Fitting a minibinder to an ABM domain-containing protein

A proline stands at the start of a short helix on the target, an ABM domain-containing protein from Actinomycetes. Its ring lies among leucine, valine and alanine side chains, with charged residues and a second proline farther out. The starting binder, 92 residues long, lays two helices across this surface. All structures and binding outcomes here are computed, and none has been checked by experiment.

Target sequence: MPDQGVTFINVIEVAAADVDAFVDQWRERAALMRTAPGFRDVRLHRALLPDTRFQLINVAHWDSAEACEAAGLNPTVVASVDQARRVATANPALYEVVAEFP

Starting binder: MSEEEREEKKEAAKRIERIIYRLMRILYRIFSSIQREFREAEEAAEESGSERDREEFARQKRFFEFAYKVYSAPYDFFDAILRALRRAVERD

Predicted structure:
Amino acid sequence: MPDQGVTFINVIEVAAADVDAFVDQWRERAALMRTAPGFRDVRLHRALLPDTRFQLINVAHWDSAEACEAAGLNPTVVASVDQARRVATANPALYEVVAEFP
Amino acid sequence: MSEEEREEKKEAAKRIERIIYRLMRILYRIFSSIQREFREAEEAAEESGSERDREEFARQKRFFEFAYKVYSAPYDFFDAILRALRRAVERD
């Protein structure tokens, strides 16, 4: 029963001028990722203030670390991420919940 | 199908799934190493502009393009197996 799953968080440094283009490319990647085995959900968060260093934070939930990693191996996703790195610095990692309050 | 048979099916599928994930991770590590060399050669050529760096970039670009084509087929195969395994288990 994989009800815990894992949380993928990517803290993204990108110039404010590039945020809209990044989001458009991200939508294309997300459309592929959401069809992958083990995908649960994803939300891309935009900073409220323009001087915030990390303008975007991607938070996703997956059945397992393996499912998340495998989905990232999609050749189209790999190519899209490679293009995105030309204007952004990614800081991705996988997390588990260790505490929560309803 | 009996409950015991259903559990045996789930366990067998999990074992196969783990093998497939391991193979995909190995495949990606090889591909990502090639991609990294390509990116480094590109950066060097952009920074220096030297003929040596441009030649290295051209060579790494051709190798990367070949690797990308080769990588896609086994990825698609492994991905299809993963999807089939999940459907077979979830259906029951």

Round 1 makes the replacements Y28D and R39T in the binder's first helix. Tyr28 rests on target Leu73, while Arg39 pairs with target Asp82 and lies against the like-charged Arg85. Predicted engagement of the target wanes sharply, and the starting design stays. No reliable pose emerges; a carboxylate beside leucine and the missing salt bridge are both plausible costs.

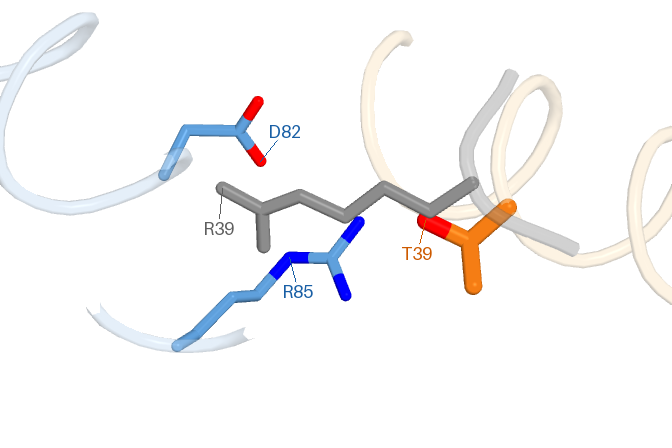
R39T beside target Asp82 and Arg85, with the old side chain gray, the new one orange and target residues blue. Only one of the repeated predictions is pictured each time, with dashes for its possible hydrogen bonds; the text follows the consensus of the predictions, so the two can differ.

Round 2 pairs Y28N with Y68I. Binder Tyr28 covers target Leu73, and Tyr68, on the second helix, touches target Pro75 and hydrogen-bonds to its backbone. Computationally, this binder compares very favorably with the start, and both replacements are kept. Asn28 still meets Leu73, and Ile68 spans target Pro75 and Ala79. Binder Phe31 gains target Pro75, Phe64 reaches target Ala79, and Glu46 pairs with target Arg86, although Tyr71 leaves target Leu73 and Arg39 no longer leans on target Arg85. Shedding ring bulk may let the helices settle differently, but neither replacement can be credited alone.

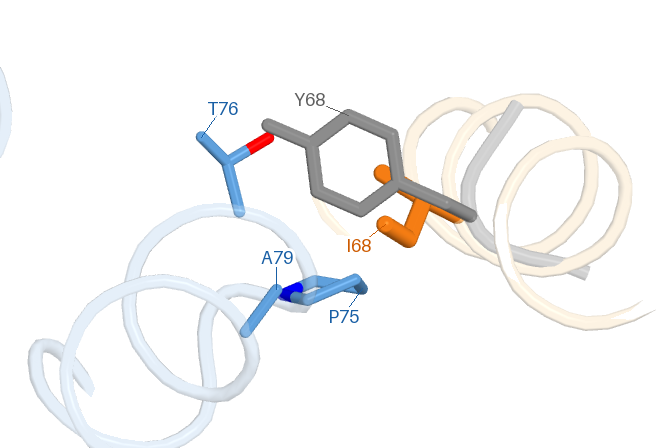
Y68I beside target Pro75, Thr76 and Ala79.

Round 3 combines F31I, E42A, E46V and L82Y. Binder Phe31 covers target Pro75 and Val78, both glutamates pair with target Arg86, and Leu82 touches target Pro37. Following these replacements, the binder is predicted to bind far more weakly, with no dependable pose. Removing both of the arginine's acidic partners may contribute.

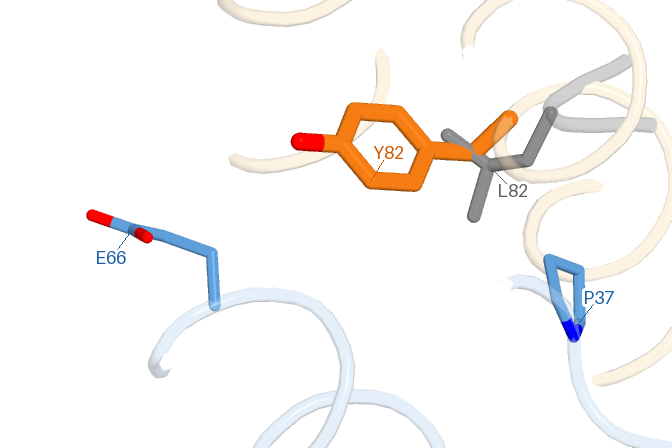
L82Y beside target Pro37 and Glu66.

Round 4 tries R25T, Q35K, I68E and D79I. Binder Arg25 pairs with target Glu69, and Gln35 hydrogen-bonds to the backbone of target Val78. Ile68 meets target Pro75 and Ala79, and Asp79 meets target Pro37. Modelled engagement falls steeply, leaving the binder's placement uncertain. A charge facing the nonpolar Pro75 patch is one likely penalty.

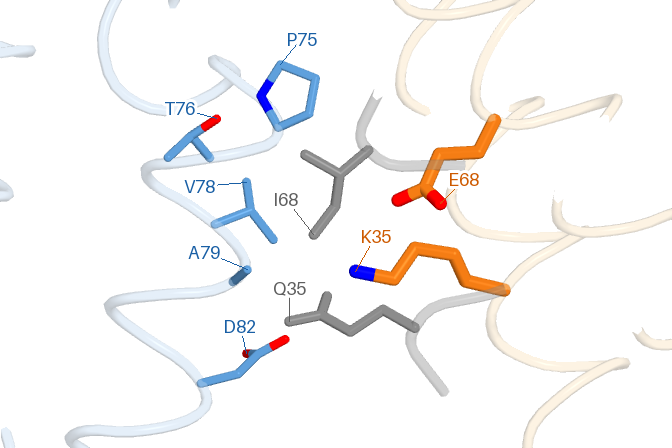
Q35K and I68E beside target Pro75, Val78, Ala79 and Asp82.

Round 5 brings E42D, D79K, L82K and R83D. Binder Glu42 pairs with target Arg86; the other three surround target Pro37, with Arg83 also bonding to the backbone of target Thr35. In computation, the variant compares very unfavorably with the best design so far and finds no settled pose. Aspartate cannot donate arginine's hydrogen bond, and two lysines may suit the proline ring poorly.

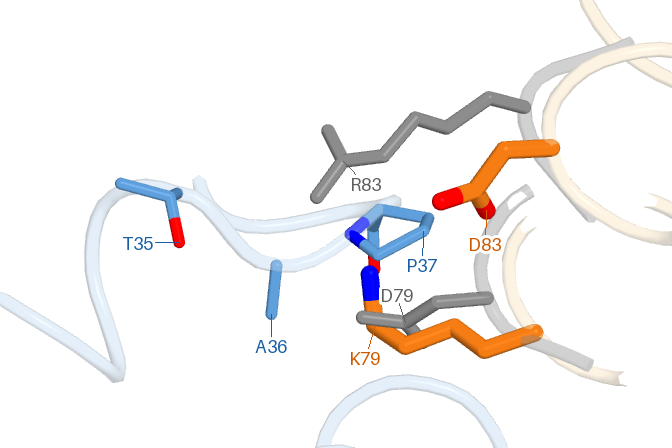
R83D and D79K beside target Thr35, Ala36 and Pro37.

Round 6 makes M24V, E46D, Y75S and D79A. Binder Met24, Glu46 and Asp79 meet target Ala70, Arg86 and Pro37, respectively. Tyr75 lies across target Leu73, Asn74 and Pro75 and hydrogen-bonds to the backbone of Ala70. After these changes, expected binding is much weaker, and no convincing complex forms. Serine is probably too small to do the tyrosine's work.

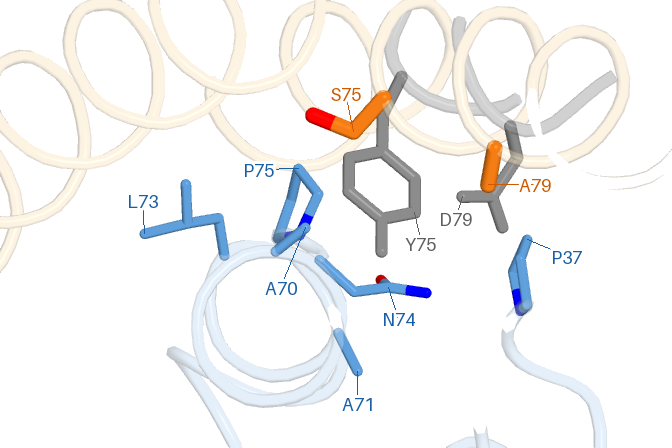
Y75S and D79A beside target Pro37, Ala70, Leu73 and Pro75.

Round 7 introduces Y21R, R25E, S72N and R83M. Binder Tyr21 covers target Glu66, Ala67 and Ala70, and Arg25 pairs with target Glu69. Ser72 grazes target Pro75 and Thr76, while Arg83 meets target Thr35 and Pro37. Predicted engagement drops greatly, without a trustworthy pose. Among several possible causes, Glu25 would turn an attraction to Glu69 into repulsion.

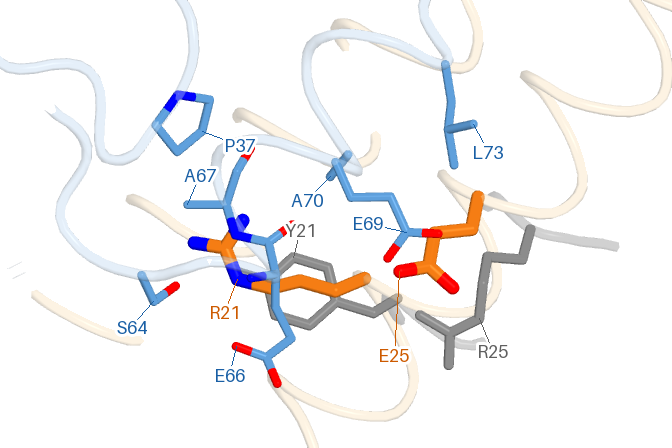
Y21R and R25E beside target Glu66, Ala67, Glu69 and Ala70.

Round 8 joins R18K to E42Q. Binder Arg18 has no lasting target contact, whereas Glu42 forms a salt bridge with target Arg86. Computationally, this binder compares unfavorably with the best design so far. Lys18 also lacks a steady partner, Gln42 merely rests against the arginine, and Ile68 gains target Thr76. The lost charge pair may explain the decline.

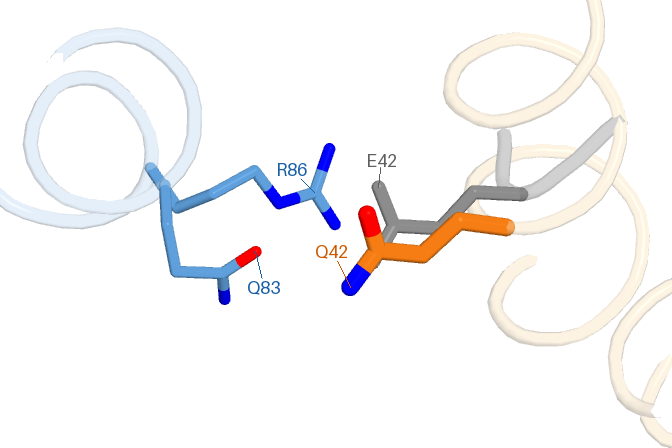
E42Q beside target Gln83 and Arg86.

Round 9 applies E42Q to the same salt bridge, now with F66K at a binder position lacking steady target contact. Following these replacements, the binder is predicted to bind more weakly. Gln42 touches and hydrogen-bonds to target Arg86, while binder Met24 loses target Ala70. A neutral bond may not repay the lost charge pair, though Lys66 could also matter.

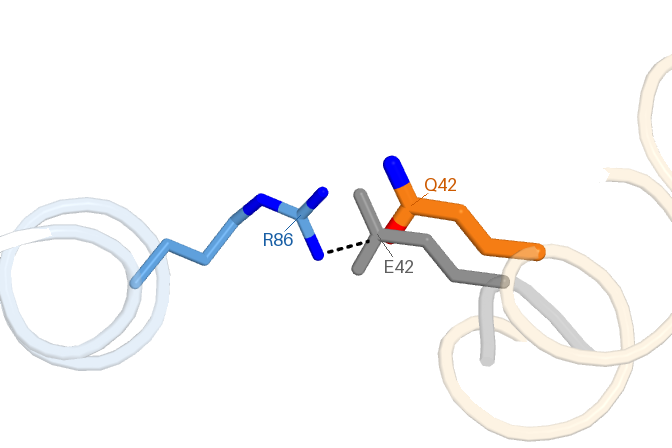
E42Q beside target Arg86.

Round 10 tests Q35N, I68F, D79Y and R86Y. Binder Gln35 meets target Val78 and Asp82, and Ile68 meets target Pro75 and Ala79. Asp79 and the binder's own Arg86 touch target Pro37, the arginine also pairing with target Asp63. Computed engagement wanes severely, and the pose is unresolved. Three new rings may crowd the interface, and tyrosine cannot keep the salt bridge.

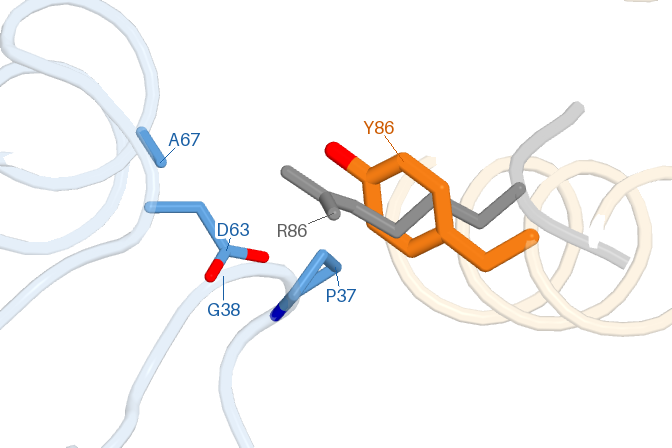
R86Y beside target Pro37, Gly38 and Asp63.

Round 11 makes Y21N and I68Q. Binder Tyr21 lies over target Glu66, Ala67 and Ala70, and Ile68 over target Pro75 and Ala79. The variant's computed binding falls far short of the best design so far, with no reliable placement. Polar amides probably cover these largely nonpolar patches poorly.

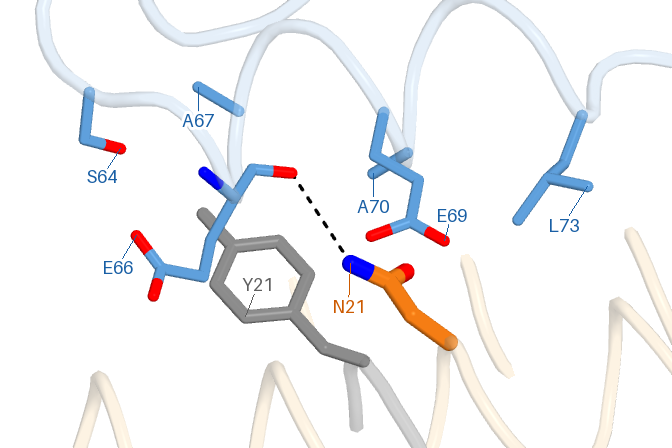
Y21N beside target Glu66, Ala67 and Ala70.

Round 12 alters those two contacts with Y21N and I68N, adding N28W and Q35N. Binder Asn28 touches target Leu73, and Gln35 bonds to the backbone of target Val78. With these replacements, predicted binding is far weaker and no clear pose appears. Besides the lost nonpolar cover, tryptophan may be too bulky and Asn35 too short.

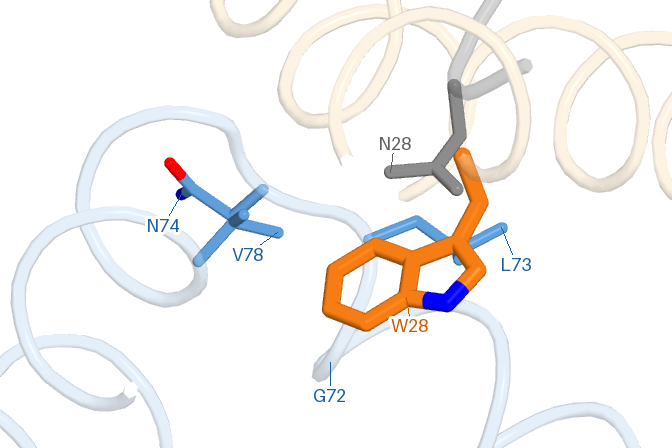
N28W beside target Leu73, Asn74 and Val78.

Round 13 applies R25Q and E42G to binder residues that form salt bridges with target Glu69 and Arg86, respectively. Modelled engagement diminishes greatly, and the binder cannot be placed with confidence. Losing both charge pairs is a likely cause, and glycine may also loosen the helix.

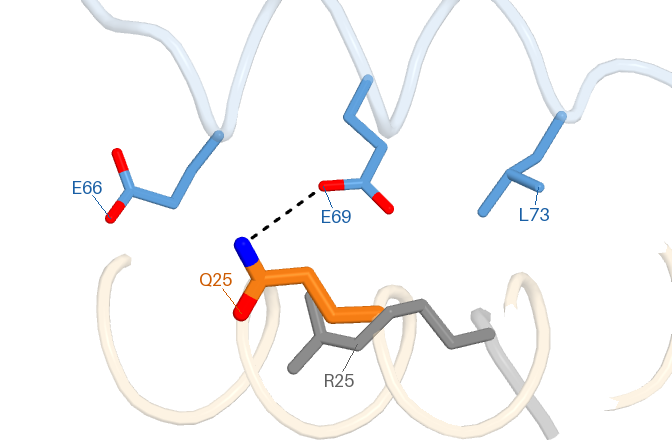
R25Q beside target Glu66, Glu69 and Leu73.

Round 14 combines E42Q, Y71A, S72N and D79A. Binder Glu42 pairs with target Arg86, Tyr71 and Ser72 only brush the target around Pro75, and Asp79 touches target Pro37. Computationally, this binder compares favorably with the best design so far, and all four replacements are carried forward. Gln42 hydrogen-bonds to target Gln83 and Arg86. Binder Ala71 and Asn72 settle against Pro75, Asn72 bonds to target Thr76, and binder Ala79 keeps the Pro37 contact. A closer fit around Pro75 may be responsible, but E42Q, S72N and D79A each appear in earlier losing variants, so the gain belongs to the set.

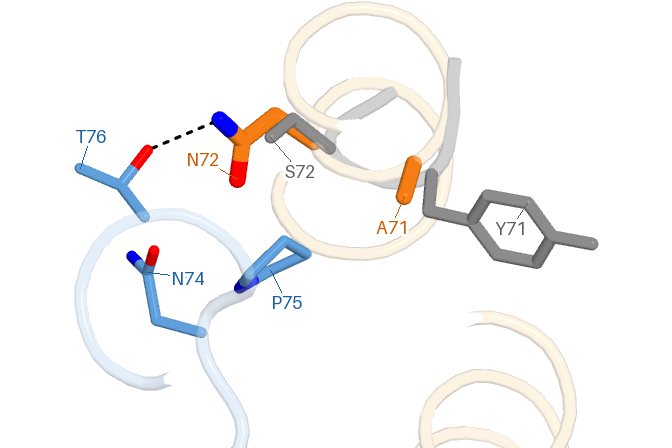
S72N and Y71A beside target Asn74, Pro75 and Thr76.

Round 15 tries N28Q, F31P, I68V and R83H. Binder Asn28 touches target Leu73, Phe31 and Ile68 flank target Pro75, and Arg83 meets target Thr35 and Pro37. Following these replacements, the binder is expected to bind much more weakly, and its pose is indefinite. Proline is a natural suspect, since it removes an aromatic contact and tends to break helices.

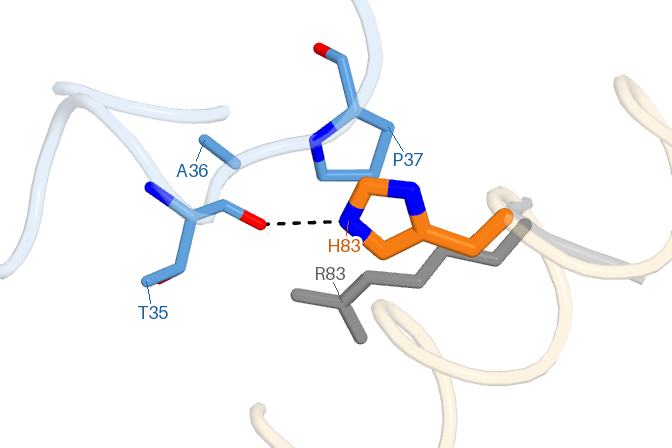
R83H beside target Thr35, Ala36 and Pro37.

Round 16 makes F38L, N72I, L82N and R86K. Binder Phe38 grazes target Gln83, and Asn72 bonds to target Thr76. Binder Leu82 and Arg86 touch target Pro37, the arginine also pairing with target Asp63. Predicted engagement wanes sharply. Leu38 skims target Asp82, Ile72 touches target Pro75 without the Thr76 bond, and Asn82 still meets Pro37, while Lys86 keeps the salt bridge but leaves that ring. Binder Phe31 and Gln35 both lose target Val78, suggesting that the disturbance spreads beyond the replaced positions.

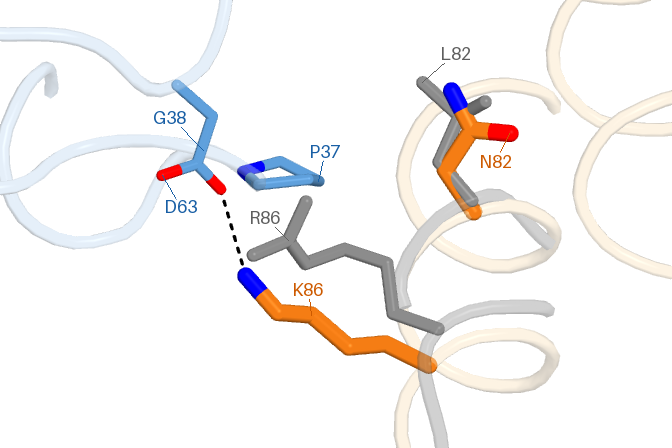
R86K and L82N beside target Pro37, Gly38 and Asp63.

The best design overall comes from round 14 and carries Y28N, E42Q, Y68I, Y71A, S72N and D79A. Its interface is modelled with confidence, and its predicted binding is far better than that of the start.

Final binder: MSEEEREEKKEAAKRIERIIYRLMRILNRIFSSIQREFREAQEAAEESGSERDREEFARQKRFFEFAIKVANAPYDFFAAILRALRRAVERD

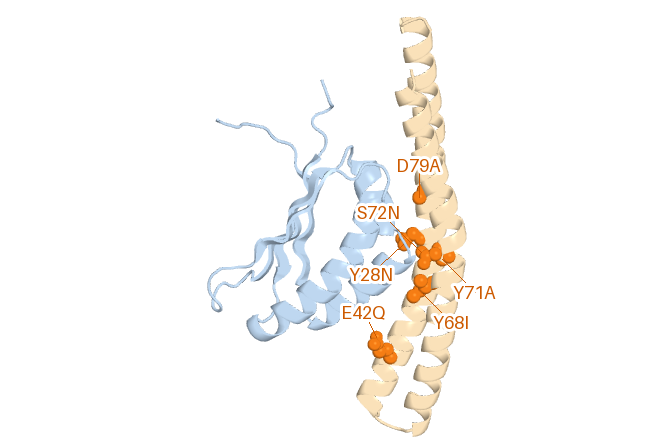
The final complex, with the target pale blue, the binder pale orange and side chains that differ from the start as orange spheres.

The predictions favor a binder that encloses target Pro75 with aromatic Phe31 and Tyr75 and the smaller Ile68, Ala71 and Asn72, the last also bonding to target Thr76. Nearby, they favor Tyr21 and Met24 over target Ala70, a compact Asn28 at target Leu73, and Gln35 reaching the backbone of target Val78. Target Pro37 takes nonpolar contact from binder Ala79, Leu82, Arg83 and Arg86, whose arginines also reach target Thr35 and Asp63. At the margins, binder Arg25, Arg39 and Glu46 complement target Glu69, Asp82 and Arg86, while neutral Gln42 is favored only alongside its round 14 companions.

Because every round changes several residues, these preferences are inferences. The predictions weigh against charged, polar or aromatic side chains at binder position 68, shrinking the rings at 21, 31 and 75, removing several salt bridges together, and placing proline or glycine within the first helix.